The binder covered a surface of the Wilnyevirus minor tail protein made up of a β-strand, the glycine-containing loop that followed it, and one side of a neighboring helical stretch. This surface offered backbone groups for hydrogen bonding, nonpolar side chains for packing, and acidic residues for pairing with positive charges.

Target sequence: MSWQVELTKSLDEEGIVAYDVLDSTGHSLRVDVGTRQAIEIYRRGSAIGFSILEWDETGGLISEEHHTSIGLGEPTPVTIPLLVDITTSIYSEYE

Starting binder, a 92-residue minibinder: QERPSLELLLFPYGIYVISFETPRMRRILERALDRRSDDFLHAFDGNEVVVVDRSSSDAAERTFLAALRRGAIPAAVAGALFFVFRRRRRRR

The two are predicted to dock like this:
Amino acid sequence: MSWQVELTKSLDEEGIVAYDVLDSTGHSLRVDVGTRQAIEIYRRGSAIGFSILEWDETGGLISEEHHTSIGLGEPTPVTIPLLVDITTSIYSEYE
Amino acid sequence: QERPSLELLLFPYGIYVISFETPRMRRILERALDRRSDDFLHAFDGNEVVVVDRSSSDAAERTFLAALRRGAIPAAVAGALFFVFRRRRRRR
Repeated sequence: MSWQVELTKSLDEEGIVAYDVLDSTGHSLRVDVGTRQAIEIYRRGSAIGFSILEWDETGGLISEEHHTSIGLGEPTPVTIPLLVDITTSIYSEYE
Repeated sequence: QERPSLELLLFPYGIYVISFETPRMRRILERALDRRSDDFLHAFDGNEVVVVDRSSSDAAERTFLAALRRGAIPAAVAGALFFVFRRRRRRR
């Protein structure tokens, strides 16, 4: 079971919906927060990255702020709970 | 060409290094790690936090000491890990 499936399942148990996004660099998970913002969670090499994206009223991306690189390698059942707690902590700031 | 990253040497032993760029992310990480303090030890230093899984901390300490003798650990990370392993040895 991939880390994205495991994290999505664990976030769902916390009442947080995450969905898959595919772009030229691969798959990432996205969690919508606030009015026009999202948490994006992705893997780059040996790290899991968290970014907060923001769009304007026309749907144009106006900000992508890279906040954290967590050197975890492939997330595992032991490390998934930490990723969930980071995600929920960010999520709670947007209500 | 880069050497194997520090994370690849430490991950099998439950040692993680997390970097952050903003005070906001520091506060978020601190809250998350405090919530998990029964499971993880941590220490902040600059724009990094080192995290050690409590369940494997004896093996993690041995691996840390071996890597330290080989000069494989940046000084800031070594200092933070040394502090973490000292804290672990308080009465438990």

In the starting complex, the binder's first strand formed backbone hydrogen bonds with target Ser69 and Gly71. Its first helix lay against the target loop from Gly71 to Gly73, and its second helix ran past target Leu82, Asp85, Ile86, Ile90 and Glu93. Nothing here was measured: the structures were predicted, and each change in binding reflects how a model scored that variant's interface. Every mutant was built on the best design up to that point, called the parent, and compared with it.

Phe11Gln in the binder's first helix and Met25Pro in its second were together predicted to weaken binding severely. In the parent, Phe11 had rested on target Gly71, Leu72 and Gly73, while Met25 had touched target Thr68. The mutant could not be placed on the target with confidence, so its contacts could not be read. Glutamine replaced a flat nonpolar ring with a polar amide, and proline tends to break helices, so either mutation could have been responsible.

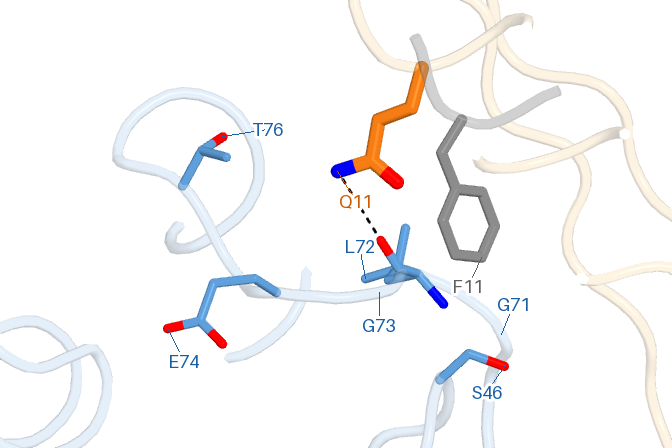
Phe11Gln is shown near target Gly71, Leu72 and Gly73, with the old side chain in gray, the new one in orange and the target's residues in blue. The close-ups each come from a single predicted structure, whose polar contacts are dashed; the description keeps to bonds found in a majority of the models.

The pair Phe11Leu and Arg36Tyr, the latter in the binder's second helix, was inferior by the score. Leucine was nonpolar, yet it kept no steady hold on the target loop. Tyr36 lay against target Pro81 and Asp85 as arginine had, but could not form the salt bridge to Asp85, which binder Arg35 took up instead. Because that charge pair had a substitute, suspicion fell on the missing ring, although the two mutations were not separated.

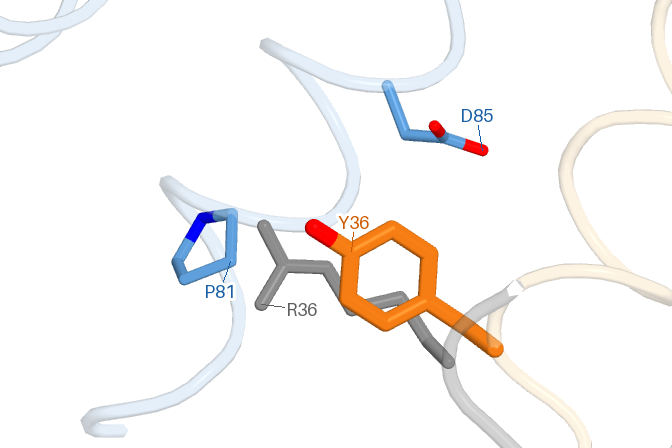
Arg36Tyr is shown beside target Pro81 and Asp85.

Asp53Gly, in the binder's third strand, left predicted binding about the same. The aspartate had only grazed target Val78, and glycine made no lasting contact. So marginal a touch apparently contributed little, and the parent was kept.

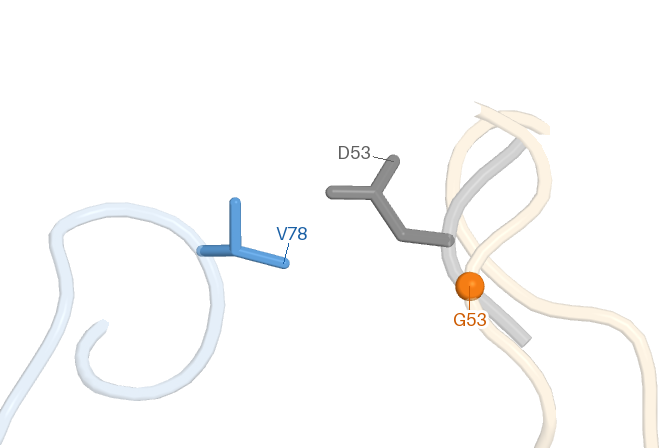
Asp53Gly is shown near target Val78.

Pro4Glu, in the binder's first helix, was predicted to strengthen binding greatly. Proline had made no steady contact, whereas glutamate settled against target Ser46. Other binder residues also engaged: Glu7 gained a hydrogen bond to Ser46, Leu8 came to rest on the same serine, and Tyr16 reached target Gly71. The benefit may therefore have come from reseating the whole helix, either through the longer side chain or through release of proline's backbone constraint. This mutant became the parent.

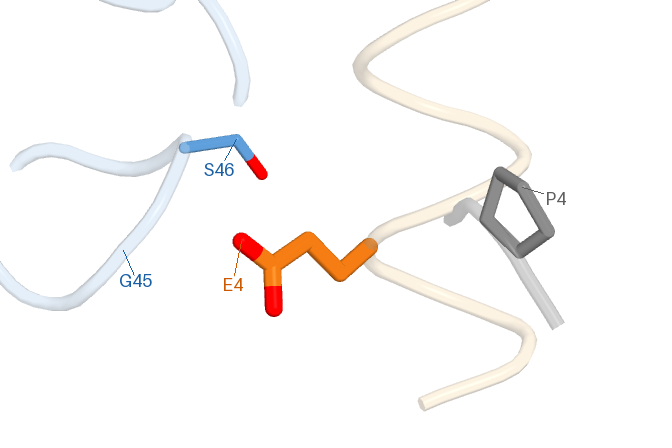
Pro4Glu is shown near target Gly45 and Ser46, with the old binder laid onto the new pose.

Ser19Phe in the binder's first strand, combined with Ala66Arg in its third helix, was expected to hurt. Position 19 kept its backbone hydrogen bond with target Ser69 and added one to Thr68, while position 66 stayed out of contact. Nearby, binder Met25 gained a contact with target His67, but binder Glu21, Thr22 and Arg24 lost contacts with target His66 and His67. The bulky ring may have disturbed this end of the strand pairing, though an indirect effect of the arginine could not be excluded.

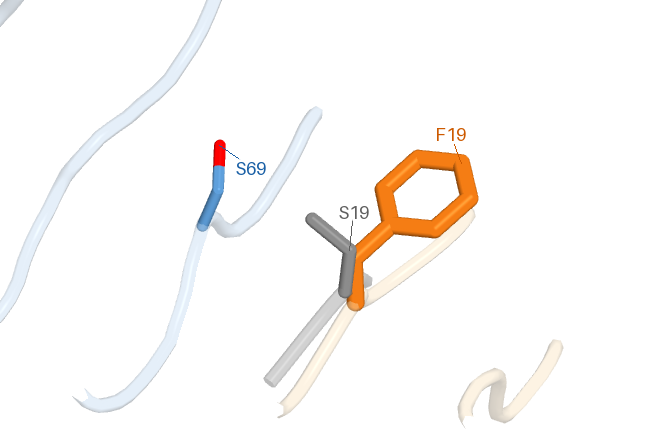
Ser19Phe is shown beside target Ser69.

With Glu21Gln in the loop after the binder's first strand and Arg31His in its second helix, the complex was predicted to be destabilized. Glu21 had lain against target His67 and hydrogen-bonded to its backbone, but glutamine only brushed that residue. Arg31 had formed a salt bridge with target Glu93, whereas the shorter, mostly uncharged histidine made just a faint contact with target Ser89. Binder Leu8 and Tyr16 also lost their recently gained contacts. Two polar attachments had gone at once, so the cost could not be assigned to either.

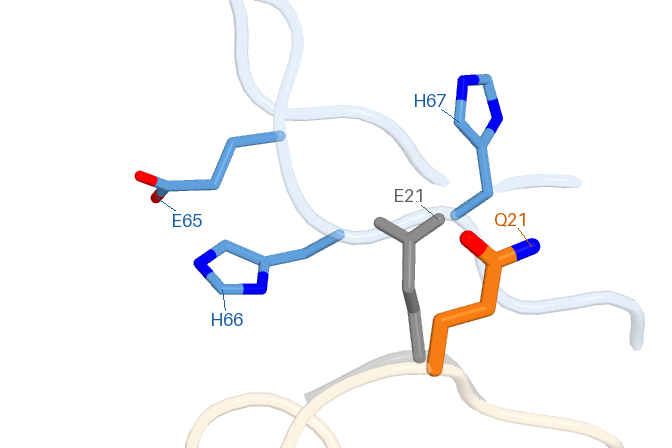
Glu21Gln is shown near target Glu65, His66 and His67.

Phe11Arg, in the binder's first helix, was far inferior by the score. In this parent, phenylalanine covered target Leu72 and Gly73, but arginine reached only Leu72. The hydrogen bond from binder Glu7 to target Ser46 disappeared, as did the contact between binder Tyr16 and target Gly71. Glycine leaves the backbone exposed, making a flat patch that an aromatic ring can cover well. A flexible, charged side chain probably suited it poorly and unsettled its neighbors too.

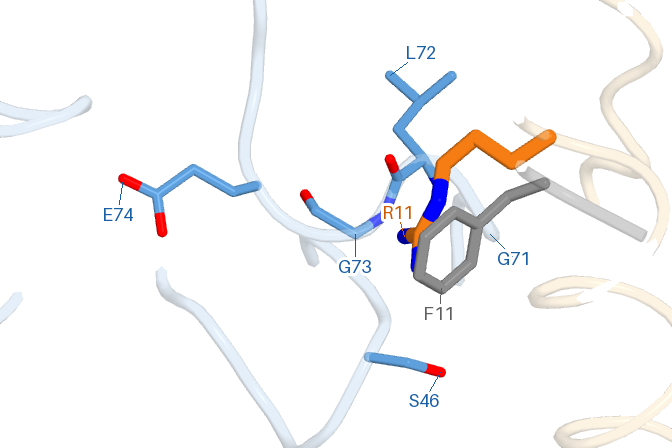
Phe11Arg is shown against target Gly71, Leu72 and Gly73, with Ser46 and Glu74 nearby.

Phe11Ala, at the same binder position, was predicted to weaken binding, though by less than arginine. Alanine likewise kept target Leu72 and lost Gly73, but the rest of the interface held. The comparison suggested two separate costs, one for removing the ring and another for putting a long, charged group in its place.

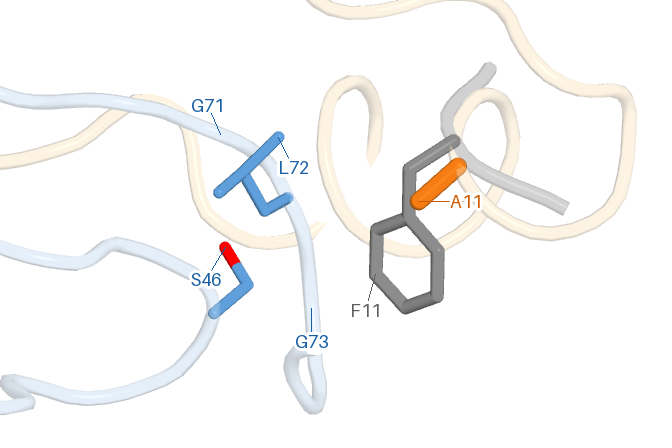
Phe11Ala is shown beside target Ser46, Gly71, Leu72 and Gly73.

Phe11Ala together with Arg36Trp was expected to hurt badly. Ala11 again touched only target Leu72. Tryptophan lay against target Pro81 and Asp85, trading arginine's salt bridge for a hydrogen bond to Asp85. Binder Ile28 and Arg35 gained contacts with target Ser89, but binder Leu33 left target Leu82 and binder Tyr16 left target Gly71. Since alanine alone had cost less, tryptophan appeared to add to the damage in this background, perhaps because its rigid bulk shifted the second helix.

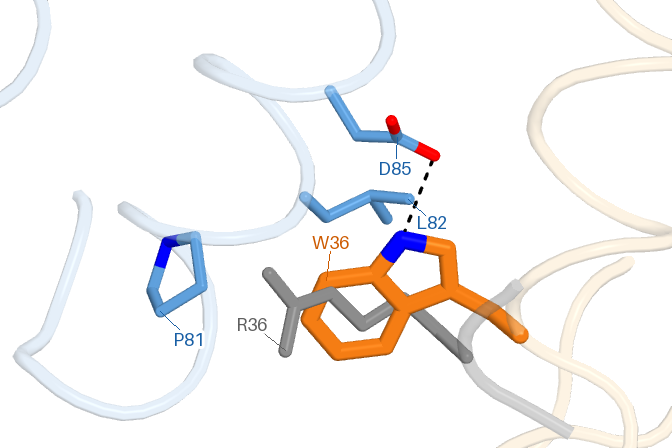
Arg36Trp is shown beside target Pro81, Leu82 and Asp85.

Leu41Glu, in the binder's second strand, was predicted to stabilize the complex. Neither side chain made steady contact with the target. Elsewhere, binder Glu4 gained a hydrogen bond to the backbone of target Ser46, while binder Tyr16 and Met25 lost contacts with target Gly71 and His66, respectively. These mixed changes did not explain the gain, which may have arisen within the binder's own fold. The new parent carried both Pro4Glu and Leu41Glu.

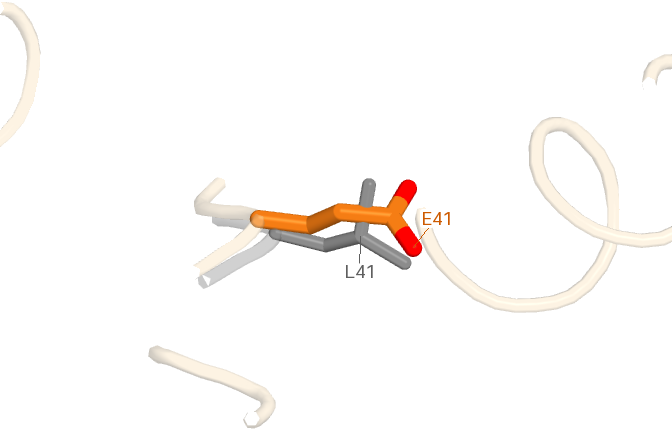
Leu41Glu is shown with no target residue close enough to be drawn.

Glu7Ile in the binder's first helix, paired with Arg36Gln in its second, proved inferior by the score. Glu7 had hydrogen-bonded to target Ser46 and rested on Gly71. In the mutant the binder shifted on the target, and Ile7 lay against target His67 instead. Binder Glu4 and Leu8 left Ser46, and binder Glu4 and Leu6 formed backbone hydrogen bonds with target Ile52 and Phe50. Gln36 still touched target Asp85, but without the salt bridge or the contact with Pro81.

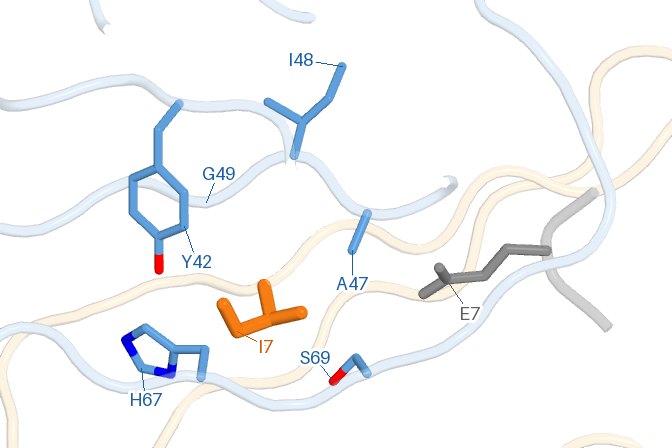
Glu7Ile is shown near target Ile48, Gly49, His67 and Ser69, with the old binder laid onto the new pose.

Glu7Ile alone was predicted to weaken binding sharply. The pose shifted again, with Ile7 on target His67 and the Ser46 contacts of binder Glu4 and Leu8 gone. Binder Leu6 and Leu8 now paired through their backbones with target Phe50 and Ile48. This one mutation was thus enough to displace the binder. Isoleucine cannot hydrogen-bond through its side chain and favors strand conformations, which may explain why this segment left its site and paired elsewhere. The contacts did not reveal why the double mutant had suffered less.

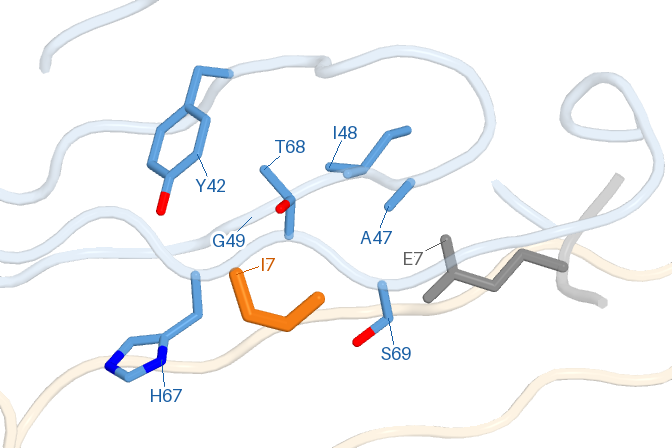
Glu7Ile is shown near target Ile48, Gly49, His67 and Thr68, with the old binder laid onto the new pose.

Ile18Leu, in the binder's first strand, was expected to hurt. Both side chains lay against target Ile70, so the contacts offered no explanation. The two residues are isomers, but isoleucine branches closer to the backbone and generally suits strands better, so leucine may have fitted less snugly or supported the strand less well.

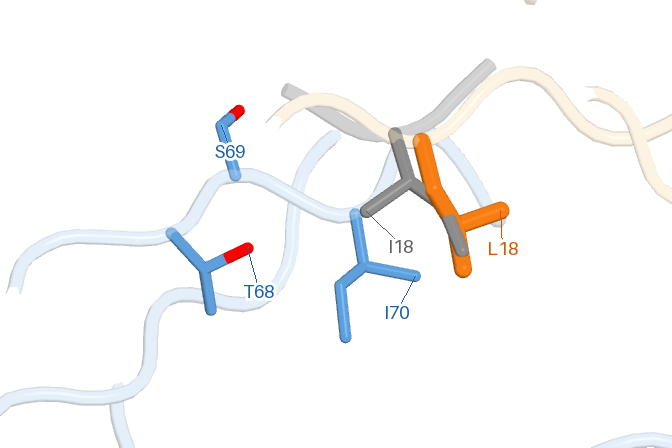
Ile18Leu is shown beside target Thr68, Ser69 and Ile70.

For Arg36Gln alone, predicted binding was essentially unchanged, and the parent was retained. Glutamine kept the contacts with target Pro81 and Asp85, added one with Leu82, and replaced the salt bridge with a hydrogen bond to Asp85. Positive charge therefore seemed dispensable here. Tryptophan had made a hydrogen bond too, so glutamine's slim, flexible shape may have been what let it stand in for arginine.

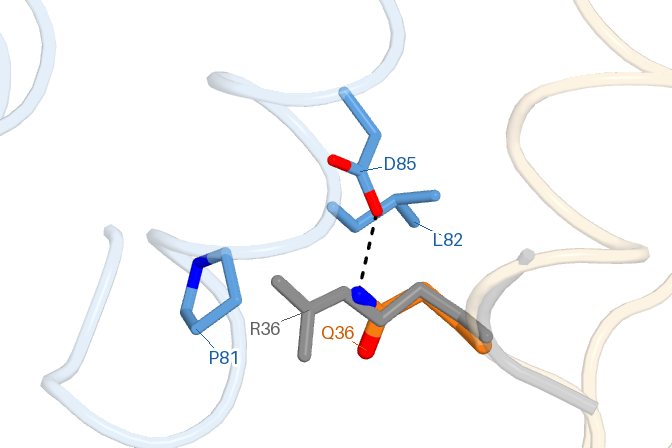
Arg36Gln is shown beside target Pro81, Leu82 and Asp85.

Val17Pro, in the binder's first strand, was neither superior nor inferior by the score. The backbone hydrogen bond with target Gly71 survived. Proline lacks an amide hydrogen but can still accept a bond through its carbonyl, which was presumably all this position required. The mutation was not adopted at this point.

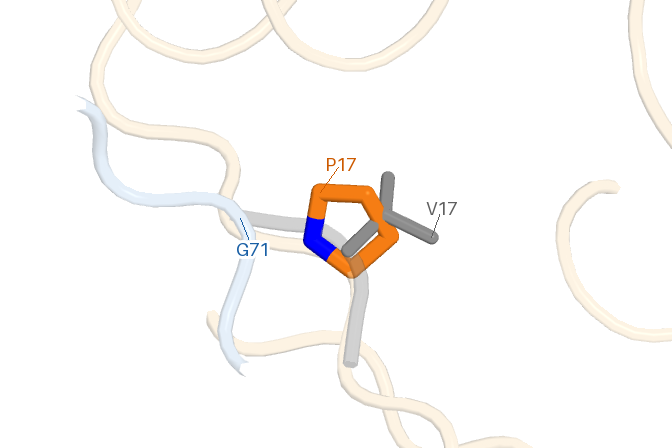
Val17Pro is shown beside target Gly71.

Arg24Gln, in the binder's second helix, made no appreciable difference to predicted binding. Arginine had formed a salt bridge with target Glu93, hydrogen-bonded to Tyr94, and lain against both Tyr94 and His66. Glutamine kept only the His66 contact. Meanwhile, binder Ile28 gained target Ser89 and binder Leu33 lost target Leu82. Arginine's many interactions apparently added little overall, as can happen when polar groups are equally well satisfied by water. The parent stayed as it was.

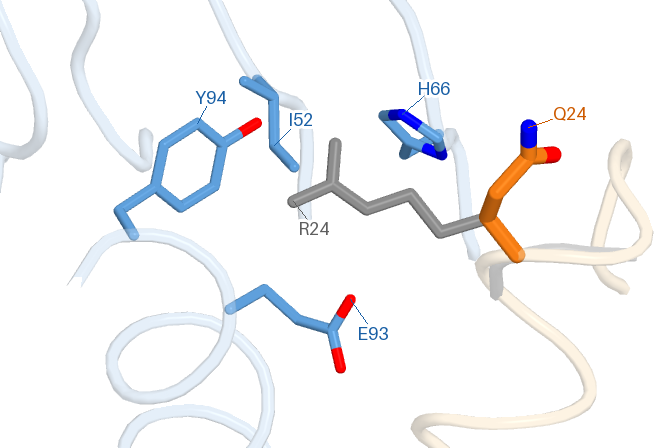
Arg24Gln is shown near target His66, Glu93 and Tyr94.

Val17Pro combined with Met25Gln, in the binder's second helix, was predicted to strengthen binding. Pro17 kept the backbone bond with target Gly71, and position 25 moved from target Thr68 to His67. Binder Tyr16 gained contacts with target Ile70, Gly71 and Leu82, while binder Glu21 and Thr22 gave up contacts with target His67 and His66. Because Val17Pro alone had been neutral, the gain pointed to Gln25, acting either by itself or with the proline. Its amide may have suited the polar histidine, and the rearrangement may have let Tyr16 sit more deeply. Both mutations were kept.

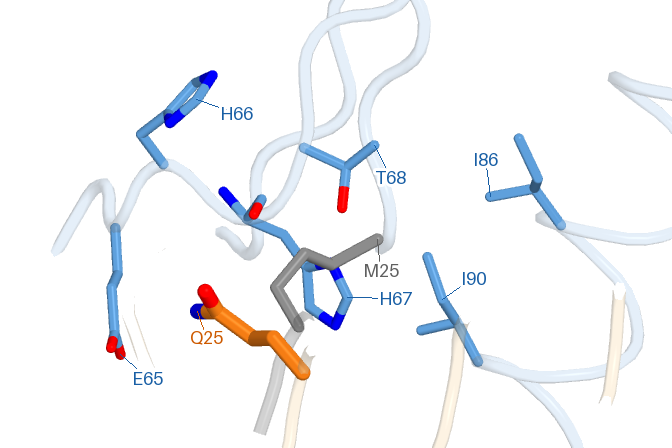
Met25Gln is shown among target His66, His67, Thr68, Ile86 and Ile90.

That mutant was the best design overall. It carried Pro4Glu, Val17Pro, Met25Gln and Leu41Glu, had a confidently predicted interface, and was far superior to the starting binder by the score.

Final binder: QERESLELLLFPYGIYPISFETPRQRRILERALDRRSDDFEHAFDGNEVVVVDRSSSDAAERTFLAALRRGAIPAAVAGALFFVFRRRRRRR

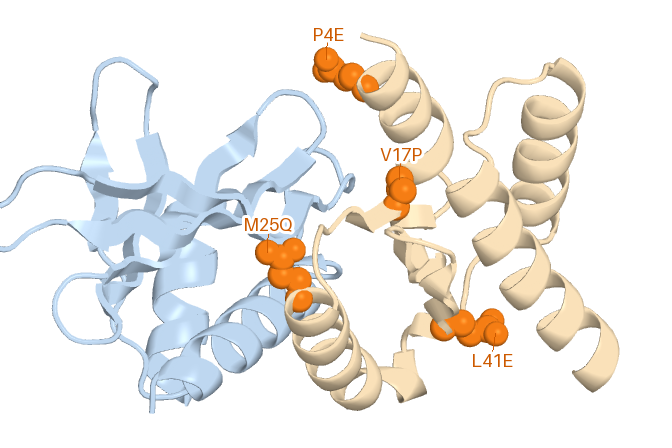
The whole final complex is shown with the target in pale blue, the binder in pale orange, and the side chains that differ from the start as orange spheres.

For this target, the predictions favored a binder with its first helix seated on target Ser46 and the Gly71 to Gly73 loop. That meant glutamate rather than proline at binder position 4, a hydrogen-bonding glutamate at 7, and the flat ring of phenylalanine at 11. In the binder's first strand, they favored backbone bonds from positions 17 and 19 to target Gly71 and Ser69, with isoleucine at 18 against target Ile70. Binder Tyr16 spanned the target's strand, loop and helix in the final model, although it was never mutated.

Along the binder's second helix, the favored design placed nonpolar Ile28, Leu29 and Ala32 against target Ile86 and Ile90, and Arg31 against target Glu93, though none was tested alone. Glutamine at binder position 25, alongside Pro17, and glutamate at 41, away from the interface, were also preferred. Either arginine or glutamine served at binder positions 24 and 36. The clearest things to avoid were removing the Phe11 ring, especially for arginine, and placing isoleucine at 7 or leucine at 18. Proline at 25, phenylalanine at 19, histidine at 31 and aromatic residues at 36 also appeared in mutants with weaker predicted binding, but only alongside other mutations, so the case against them was less certain.